Antibody Fv variants against the copper chaperone CopA(Z)

The target is the soluble copper chaperone CopA(Z), an isoform of the copper-exporting P-type ATPase of Enterobacterales: MSQTIDLTLDGLSCGHCVKRVKESLEQRPDVEQADVSITEAHVTGTASAEQLIETIKQAGYDASVSHPKG

The starting Fv, with its heavy chain (HC) and light chain (LC) each numbered sequentially: VH: QVQLKESGPGLVAPSQSLSITCTVSGFSLTDHLIHWVRQPPGKGLEWLGVIHLWGSTTYNSALMSRLSINRDNSKSQVFLKLNSLQTDDTAIYYCARDNDTYEIPLYYWGQGTLVTVSA VL: DIQMTQSPASLSASVGETVTITCRASENIEDYLAWYQHKQGKSPQLLVYNADNLAEGVPSRFSGSGSGTQFSLKINSLQPEDFGSYYCQHYYDETYTFGGGTKLEIK

Backbone model:
């Protein structure tokens, strides 16, 4: 069942950094869509949060599961 | 409104350490990146480094052995430390923040503070 | 690290002239390039971002162009307030590098 996982990000400081993360996530067969900014990612698909975080770390950045924004 | 202000020692002897404080207001340090830039007299701008949202840092490779950037989010302060000072570290030092949409990394600037390294 | 080579290092011009400053990147940086003006006694001021987008409040006589490795800043019809130093800077990757600067002086 498809779901959206919300992540916070660290280490991004540039627009190319955002593109790199988005492409790395969307290359996964279990990711339908990734909406990525400097501060956060919203990833829709069947991948687990742990898989998404590992993918982001392999791209050179850091991530964790988000809390809802106030 | 977004404001940044550098405060430094003015005059420092060679071989000592430089500490500069960037005090910010109008935003949280957990939401924006703070960069450091300097300009030696008669020379160009030199990017020194950045502190990211979670406190990790990236430095200019030429200076990274002597440079550290830290912060205290509760005081809205970012700190630049440069060790083993040489006279060519004399410069105006600036802190800068990205814009609200994160498209522009050096959008808001402090007024700068001159540090002179002299015997 | 990506190197930025800026030319010329200095330039003399008269009010009303048009000048062009160039910047070359050692690697493809797409359009992640900014231009700054820096006048003595002032903080640097953003002029152009993403190669060709004029920053808020910047006069339209300034324009940026280029992509990849070759970039230009053009200043049409120079005004007295335009004299000072100009820097390109990339933000393509995690490090940021300025060009060496161009000092624009009154002839």
């Amino acid at each position: 069942m498809s779901q959206t996982i919300d992540l916070t990000l660290d280490g991004l400081s540039c627009g190319h950094c955002v593109k790199r993360v988005k492409e790395s996530l969307e290359q996964r067969p279990d990711v339908e869509q990734a909406d990525v900014s400097i501060t956060e990612a919203h990833v829709t698909g069947t991948a687990s949060a742990e898989q998404l975080i590992e993918t982001i770390k392999q791209a050179g950045y850091d991530a964790s599961v988000s809390h809802p924004k106030g | 409104q977004v404001q940044l202000k550098e405060s430094g020692p003015g005059l420092v002897a060679p071989s000592q350490s430089l500490s500069i404080t960037c005090t910010v207001s109008g935003f949280s340090l957990t939401d924006h990146l703070i960069h450091w830039v300097r300009q030696p007299p008669g020379k160009g701008l030199e990017w020194l480094g950045v502190i990211h949202l979670w406190g990790s840092t990236t430095y200019n490779s030429a200076l990274m052995s002597r440079l550290s950037i830290n912060r205290d989010n509760s005081k809205s302060q970012v700190f630049l430390k440069l060790n083993s000072l040489q006279t060519d570290d004399t410069a105006i030092y600036y802190c800068a923040r990205d814009n609200d949409t994160y498209e522009i990394p050096l959008y808001y600037w402090g007024q700068g503070t001159l540090v002179t390294v002299s015997a | 690290d990506i190197q930025m080579t800026q030319s010329p290092a200095s330039l003399s011009a008269s009010v009303g002239e048009t000048v062009t400053i160039t910047c070359r990147a050692s690697e493809n940086i797409e359009d992640y390039l900014a231009w700054y003006q820096h006048k003595q006694g002032k903080s640097p001021q953003l002029l152009v971002y993403n190669a060709d987008n004029l920053a808020e409040g910047v006069p339209s006589r300034f324009s940026g162009s280029g992509s990849g490795t070759q970039f230009s800043l053009k200043i049409n019809s120079l005004q007295p307030e335009d004299f000072g130093s100009y820097y390109c800077q990339h933000y393509y990757d995690e490090t940021y590098t300025f060009g060496g600067g161009t000092k624009l002086e009154i002839k």

All structures and binding outcomes here are computed predictions, untested by experiment.

1. Is the LC Tyr96Phe variant a weaker or stronger partner for the target? Stronger, the prediction says. In CDR-L3, Tyr96 packs against target Ser13 and hydrogen bonds to its backbone. Phe96 gives up that bond but touches both Ser13 and Cys14 of the target. LC Glu94 gains a hydrogen bond to Ser13, while HC Ser56 loses one to target Asp10. Closer packing around this target loop, with a new polar partner for the serine, may outweigh the losses. The variant becomes the working design.

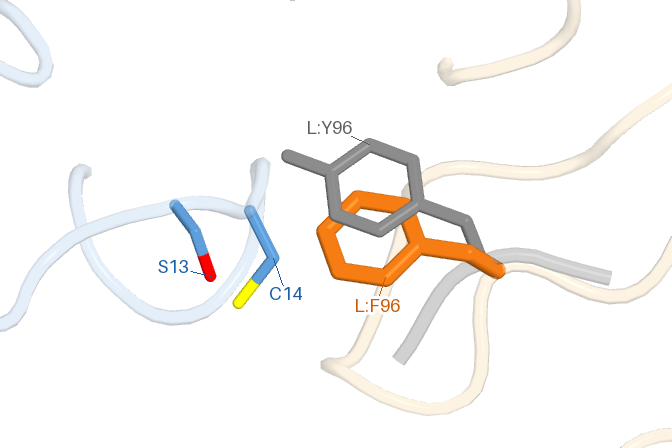
LC Tyr96Phe beside target Ser13 and Cys14, with the old binder laid onto the new pose, the old side chain gray, the new one orange and target residues blue. In every panel, a dashed line is a polar contact in that particular model; the text goes by what most predictions agree on, which may be fewer bonds.

2. State how LC Tyr32Phe alters the interaction with the target. The predicted interaction is enhanced. Both rings at this CDR-L1 position rest on target Gly15, where the absence of a side chain lets a flat group approach the helix backbone. Elsewhere, HC Asp98 now touches target Ile38, and LC Glu30 packs along target Lys19. The tyrosine hydroxyl has no bond to the target, so removing it may let the ring settle more comfortably. The working design keeps Phe32.

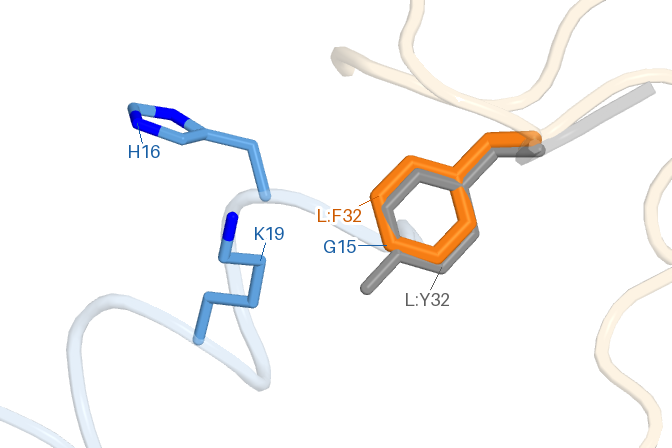
LC Tyr32Phe with target Gly15, His16 and Lys19.

3. If the working design acquires HC His52Tyr, which way does binding move? Sharply downward, according to the prediction. His52 in CDR-H2 touches only target Gly11. Tyr52 spreads across target Asp10, Gly11, Leu12 and Ser13 and hydrogen bonds to the serine, but LC Glu94 loses contact with target Cys14. The longer side chain may crowd the loop and disturb the neighbouring fit, despite its broader contact. His52 stays.

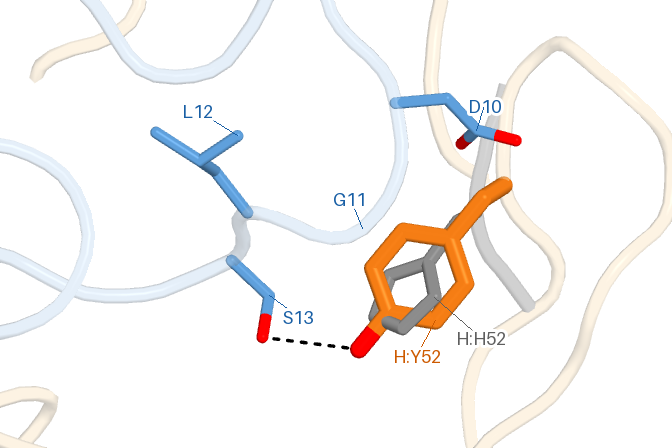
HC His52Tyr with target Asp10, Gly11, Leu12 and Ser13.

4. Comment on whether HC Ile104Leu favours or disfavours binding. It disfavours predicted binding. Either residue at this CDR-H3 position packs against target Cys14 and Ile38, so the contacts do not explain the decline. Isoleucine branches closer to the backbone than leucine, and that shape may better suit this hydrophobic patch or the loop carrying it. The working design retains Ile104.

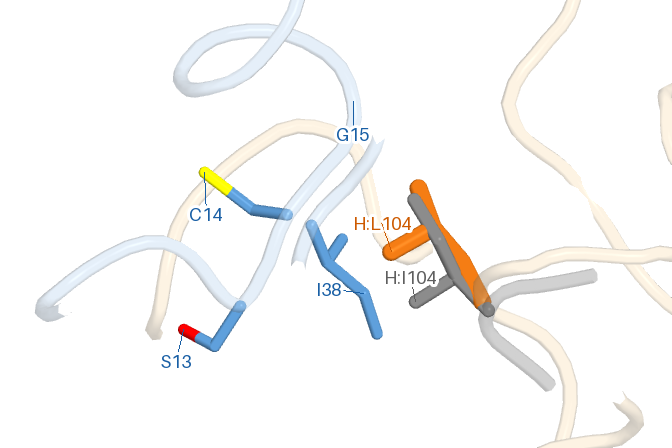
HC Ile104Leu with target Ser13, Cys14, Gly15 and Ile38.

5. Suppose LC Phe96Gln is introduced. What happens to binding? Predicted binding stays about level. The ring's packing on target Ser13 and Cys14 gives way to a hydrogen bond from Gln96 to the Ser13 backbone. LC Glu94 loses its hold on both residues, and HC Asp98 leaves target Ile38. A flexible amide may place that bond well enough to compensate, which suggests that a ring is optional here. With no clear gain, Phe96 remains.

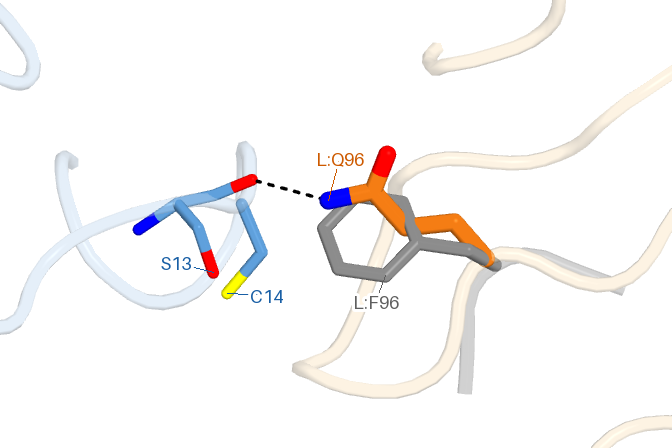
LC Phe96Gln beside target Ser13 and Cys14.

6. True or false: HC His52Thr strengthens binding to the target. False; predicted binding is essentially unchanged. Thr52 exchanges the histidine's packing on target Gly11 for a hydrogen bond to target Asp10. Considered alongside the tyrosine variant, this suggests that the position accepts different polar side chains provided they are compact. The working design keeps His52.

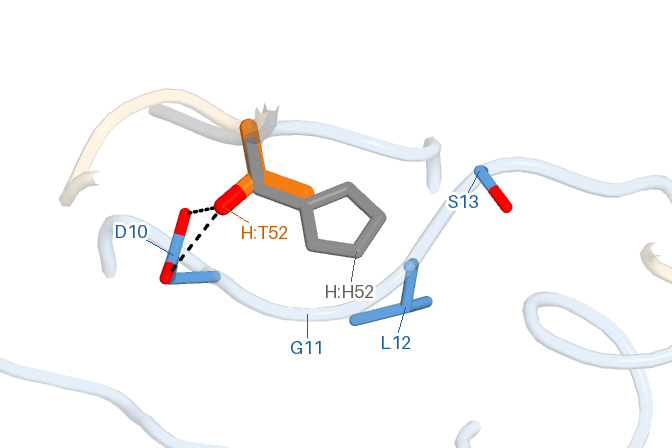
HC His52Thr with target Asp10, Gly11, Leu12 and Ser13.

7. Does LC Phe32Thr make the Fv a weaker or stronger partner? Much weaker, the prediction indicates. Phe32 lies against target Gly15, whereas the short threonine hardly reaches it. Contacts also disappear across the interface: HC Leu33 leaves target Ile38, and HC Ile104 leaves both Cys14 and Ile38. The ring therefore seems to help hold the target in position for the other chain. Phe32 is retained.

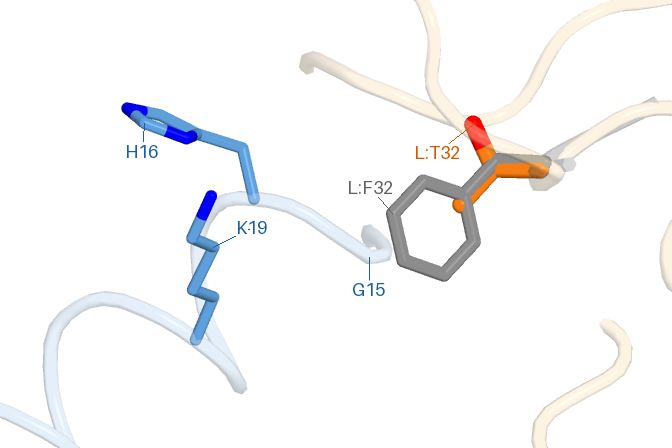
LC Phe32Thr with target Gly15, His16 and Lys19.

8. How do HC Leu33Asn and LC Tyr92Met together alter the interaction? The predicted interaction is greatly diminished. In the working design, Leu33 of CDR-H1 packs against target Ser13 and Ile38, while Tyr92 of CDR-L3 lies against target His16 and shares a backbone hydrogen bond with it. The variant cannot be placed reliably on the target, so its contacts are unknown. Losing a nonpolar side chain beside Ile38 or a ring beside His16 could each be costly, but their effects cannot be separated. Neither mutation is kept.

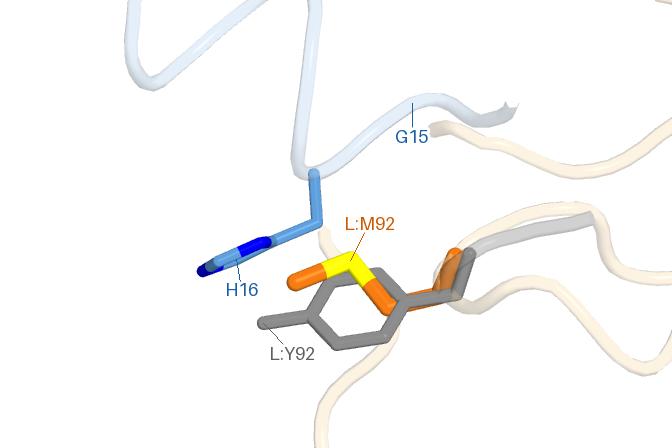
LC Tyr92Met, one of the two mutations, with target Gly15 and His16.

9. Were the working design to acquire LC Tyr91Lys, where would binding go? Steeply down, it is predicted. This CDR-L3 residue keeps its backbone hydrogen bond to target Gly15, and the lysine adds contact with target Cys14. However, HC Ile104 loses its packing on Cys14 and Ile38, and HC Asp98 also parts from Ile38. A flexible, charged side chain may intrude on this hydrophobic patch, or the tyrosine ring may be needed to support the surrounding loops. Tyr91 stays.

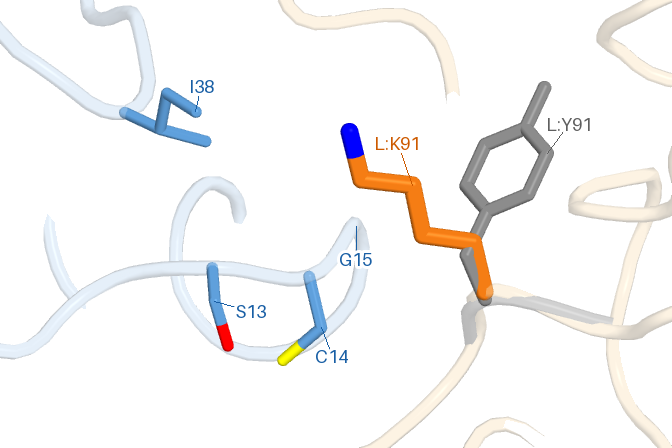
LC Tyr91Lys with target Ser13, Cys14, Gly15 and Ile38.

10. Does HC Trp54His favour or disfavour binding? It strongly disfavours predicted binding. Trp54 in CDR-H2 covers target Asp10 and extends to Asp62, Ala63 and Ser64 on a nearby strand. His54 preserves the packing and backbone hydrogen bond at Asp10 but no longer reaches that strand, and HC Asp98 loses target Ile38. The breadth of the indole ring is probably what suits this surface. The working design holds on to Trp54.

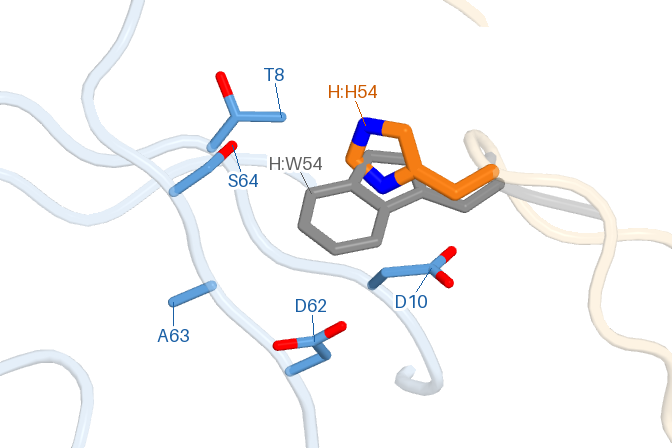
HC Trp54His with target Thr8, Asp10, Asp62, Ala63 and Ser64.

11. Suppose LC Glu94Pro is introduced. What becomes of binding? Predicted binding decreases greatly. Glu94 in CDR-L3 hydrogen bonds to target Ser13 and packs against Cys14, whereas proline makes no lasting contact. HC Trp54 gains target Thr8 and Leu9, and HC Ser56 regains its bond to Asp10. Meanwhile, HC Leu33 and Asp98 lose target Ile38, and HC Ile104 loses Cys14. Proline removes the carboxylate and constrains the backbone, which may tip the target toward CDR-H2 at the expense of the central contacts. Glu94 remains.

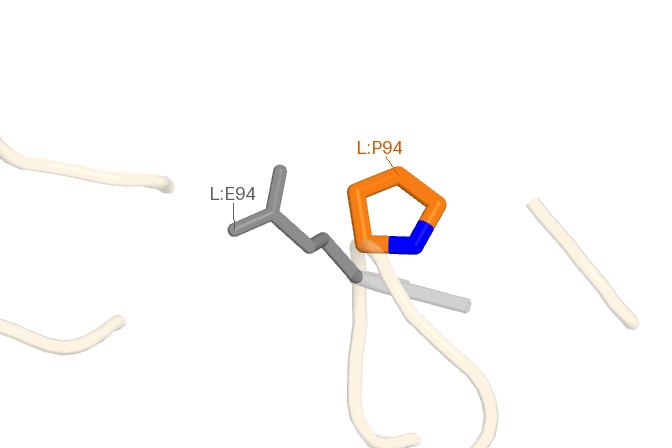
LC Glu94Pro, with the old binder laid onto the new pose and no target residue near enough to draw.

12. True or false: combining HC Leu33Trp with LC Phe96Pro strengthens binding. False; predicted binding becomes far weaker. The original residues both touch target Ser13, with Leu33 also reaching Ile38 and Phe96 reaching Cys14. No dependable arrangement of the variant complex emerges. Tryptophan could be too bulky for the space, and proline could distort CDR-L3, but neither can be singled out. Both mutations are set aside.

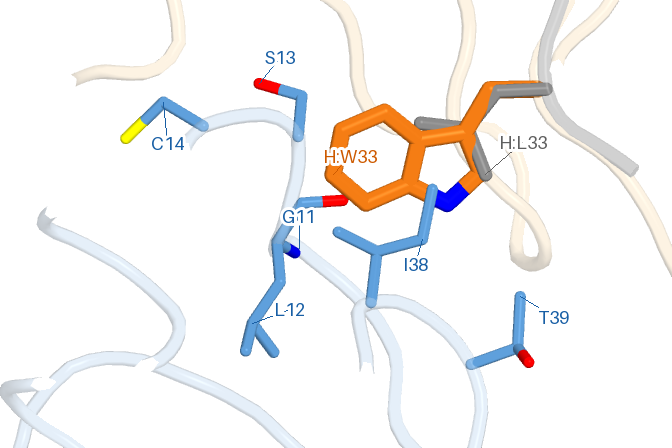
HC Leu33Trp, one of the two mutations, laid onto the working design's pose near target Gly11 to Cys14, Ile38 and Thr39.

13. Is the variant with HC Asn99Ala and HC Glu103Ile a weaker or stronger partner? Much stronger, the prediction says. Neither CDR-H3 position has a persistent target contact before or after the change. Between them, however, HC Thr101 gains a hydrogen bond to target Ser37, along with packing and a backbone-to-backbone hydrogen bond at target Ile38. HC Asp98 gives up its own contact with Ile38. The two nonpolar replacements may reshape the loop so that Thr101 meets the target, though the contribution of each is unknown. Both enter the working design.

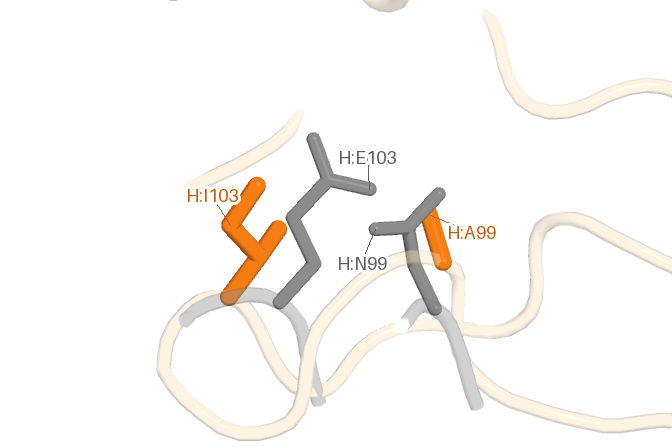
HC Asn99Ala and HC Glu103Ile, with no target residue near enough to draw.

14. State how HC Thr101Asn together with HC Tyr102Leu alters the interaction. The predicted interaction is severely diminished. At this stage Thr101 hydrogen bonds to target Ser37, Thr39 and the Ile38 backbone, and packs against Ile38 and Thr39. Its neighbour Tyr102 rests on target Val36 and Ser37. The variant's position on the target is too uncertain to assign contacts. Losing threonine's compact pairing of hydroxyl and methyl groups, the tyrosine ring, or both may undo the fit of CDR-H3. The working design is unchanged.

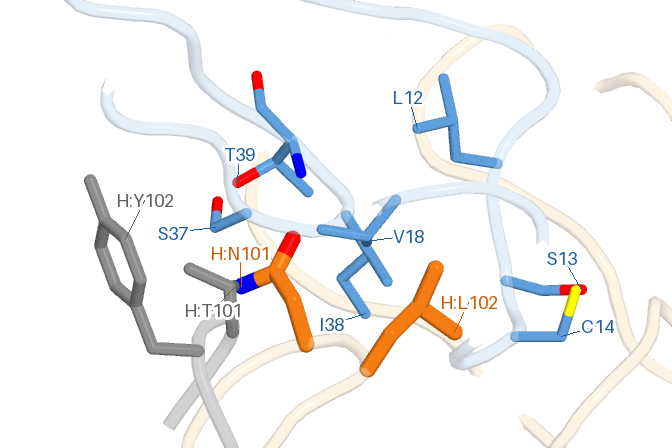
HC Thr101Asn and HC Tyr102Leu laid onto the working design's pose near target Leu12 to Cys14, Val18 and Ser37 to Thr39.

15. If the working design acquires LC Asp93Arg, which direction does binding take? Far downward, by prediction. Both aspartate and arginine at this CDR-L3 position only graze target Cys14. The loss appears next door, where LC Glu94 no longer hydrogen bonds to target Ser13 or packs against Cys14. The long, positive arginine may draw the glutamate away or alter the loop's shape. Asp93 is kept.

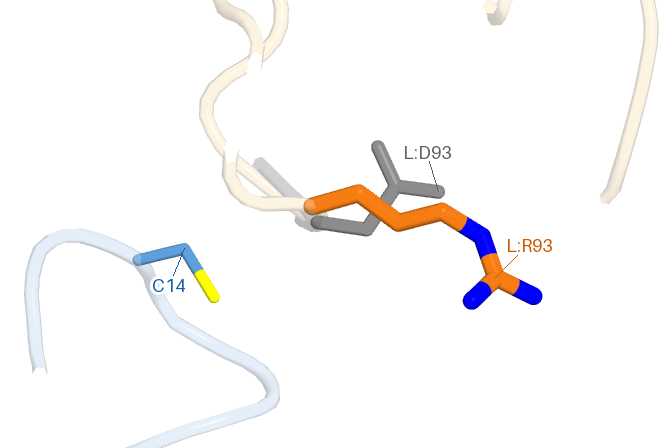
LC Asp93Arg near target Cys14.

The best design overall is variant 13, which carries LC Tyr96Phe, LC Tyr32Phe, HC Asn99Ala and HC Glu103Ile. It has a confidently modelled interface and is predicted to bind far better than the starting Fv.

Its sequences are: VH: QVQLKESGPGLVAPSQSLSITCTVSGFSLTDHLIHWVRQPPGKGLEWLGVIHLWGSTTYNSALMSRLSINRDNSKSQVFLKLNSLQTDDTAIYYCARDADTYIIPLYYWGQGTLVTVSA VL: DIQMTQSPASLSASVGETVTITCRASENIEDFLAWYQHKQGKSPQLLVYNADNLAEGVPSRFSGSGSGTQFSLKINSLQPEDFGSYYCQHYYDETFTFGGGTKLEIK

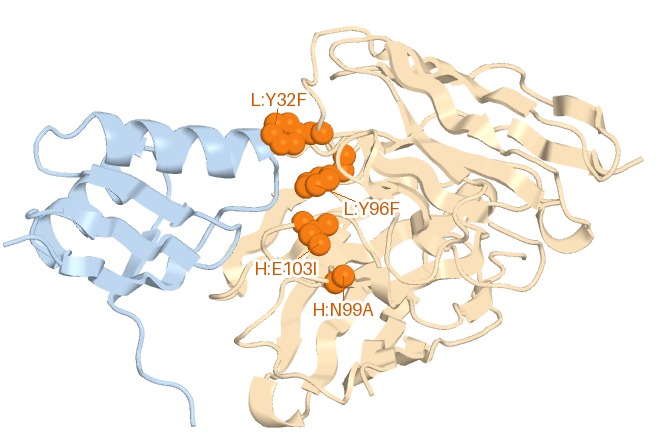
The whole final complex, with the target pale blue, the binder pale orange and side chains that differ from the start shown as orange spheres.

For this target, the predictions favour a binder that surrounds the stretch from Asp10 to His16 and also grips Val36 to Thr39. On the LC, they favour a ring at position 32 against target Gly15, preferably phenylalanine. Tyr91 and Tyr92 supply backbone bonds to target Gly15 and His16, and Glu30 forms a salt bridge with target Lys19. Target Ser13 and Cys14 are met by LC Glu94, with Asp93 kept beside it, and by phenylalanine at LC position 96, where glutamine does about as well.

On the HC, the predictions favour the broad Trp54 ring spanning target Asp10 and Asp62 to Ser64, with a compact histidine or threonine at position 52. The nonpolar Leu33 and Ile104 sit against target Ile38, and Leu53 touches target Asp10 and Thr39. Thr101 and Tyr102 hold the Val36 to Thr39 segment, apparently helped by the pairing of Ala99 and Ile103.

The predictions argue against shrinking the rings at LC 32 or HC 54, placing tyrosine at HC 52 or leucine at HC 104, and putting a positive side chain at LC 91 or 93 or a proline at LC 94. Extra contacts at a mutated residue are a poor guide when they come at the cost of the surrounding fit to target Ser13, Cys14 and Ile38.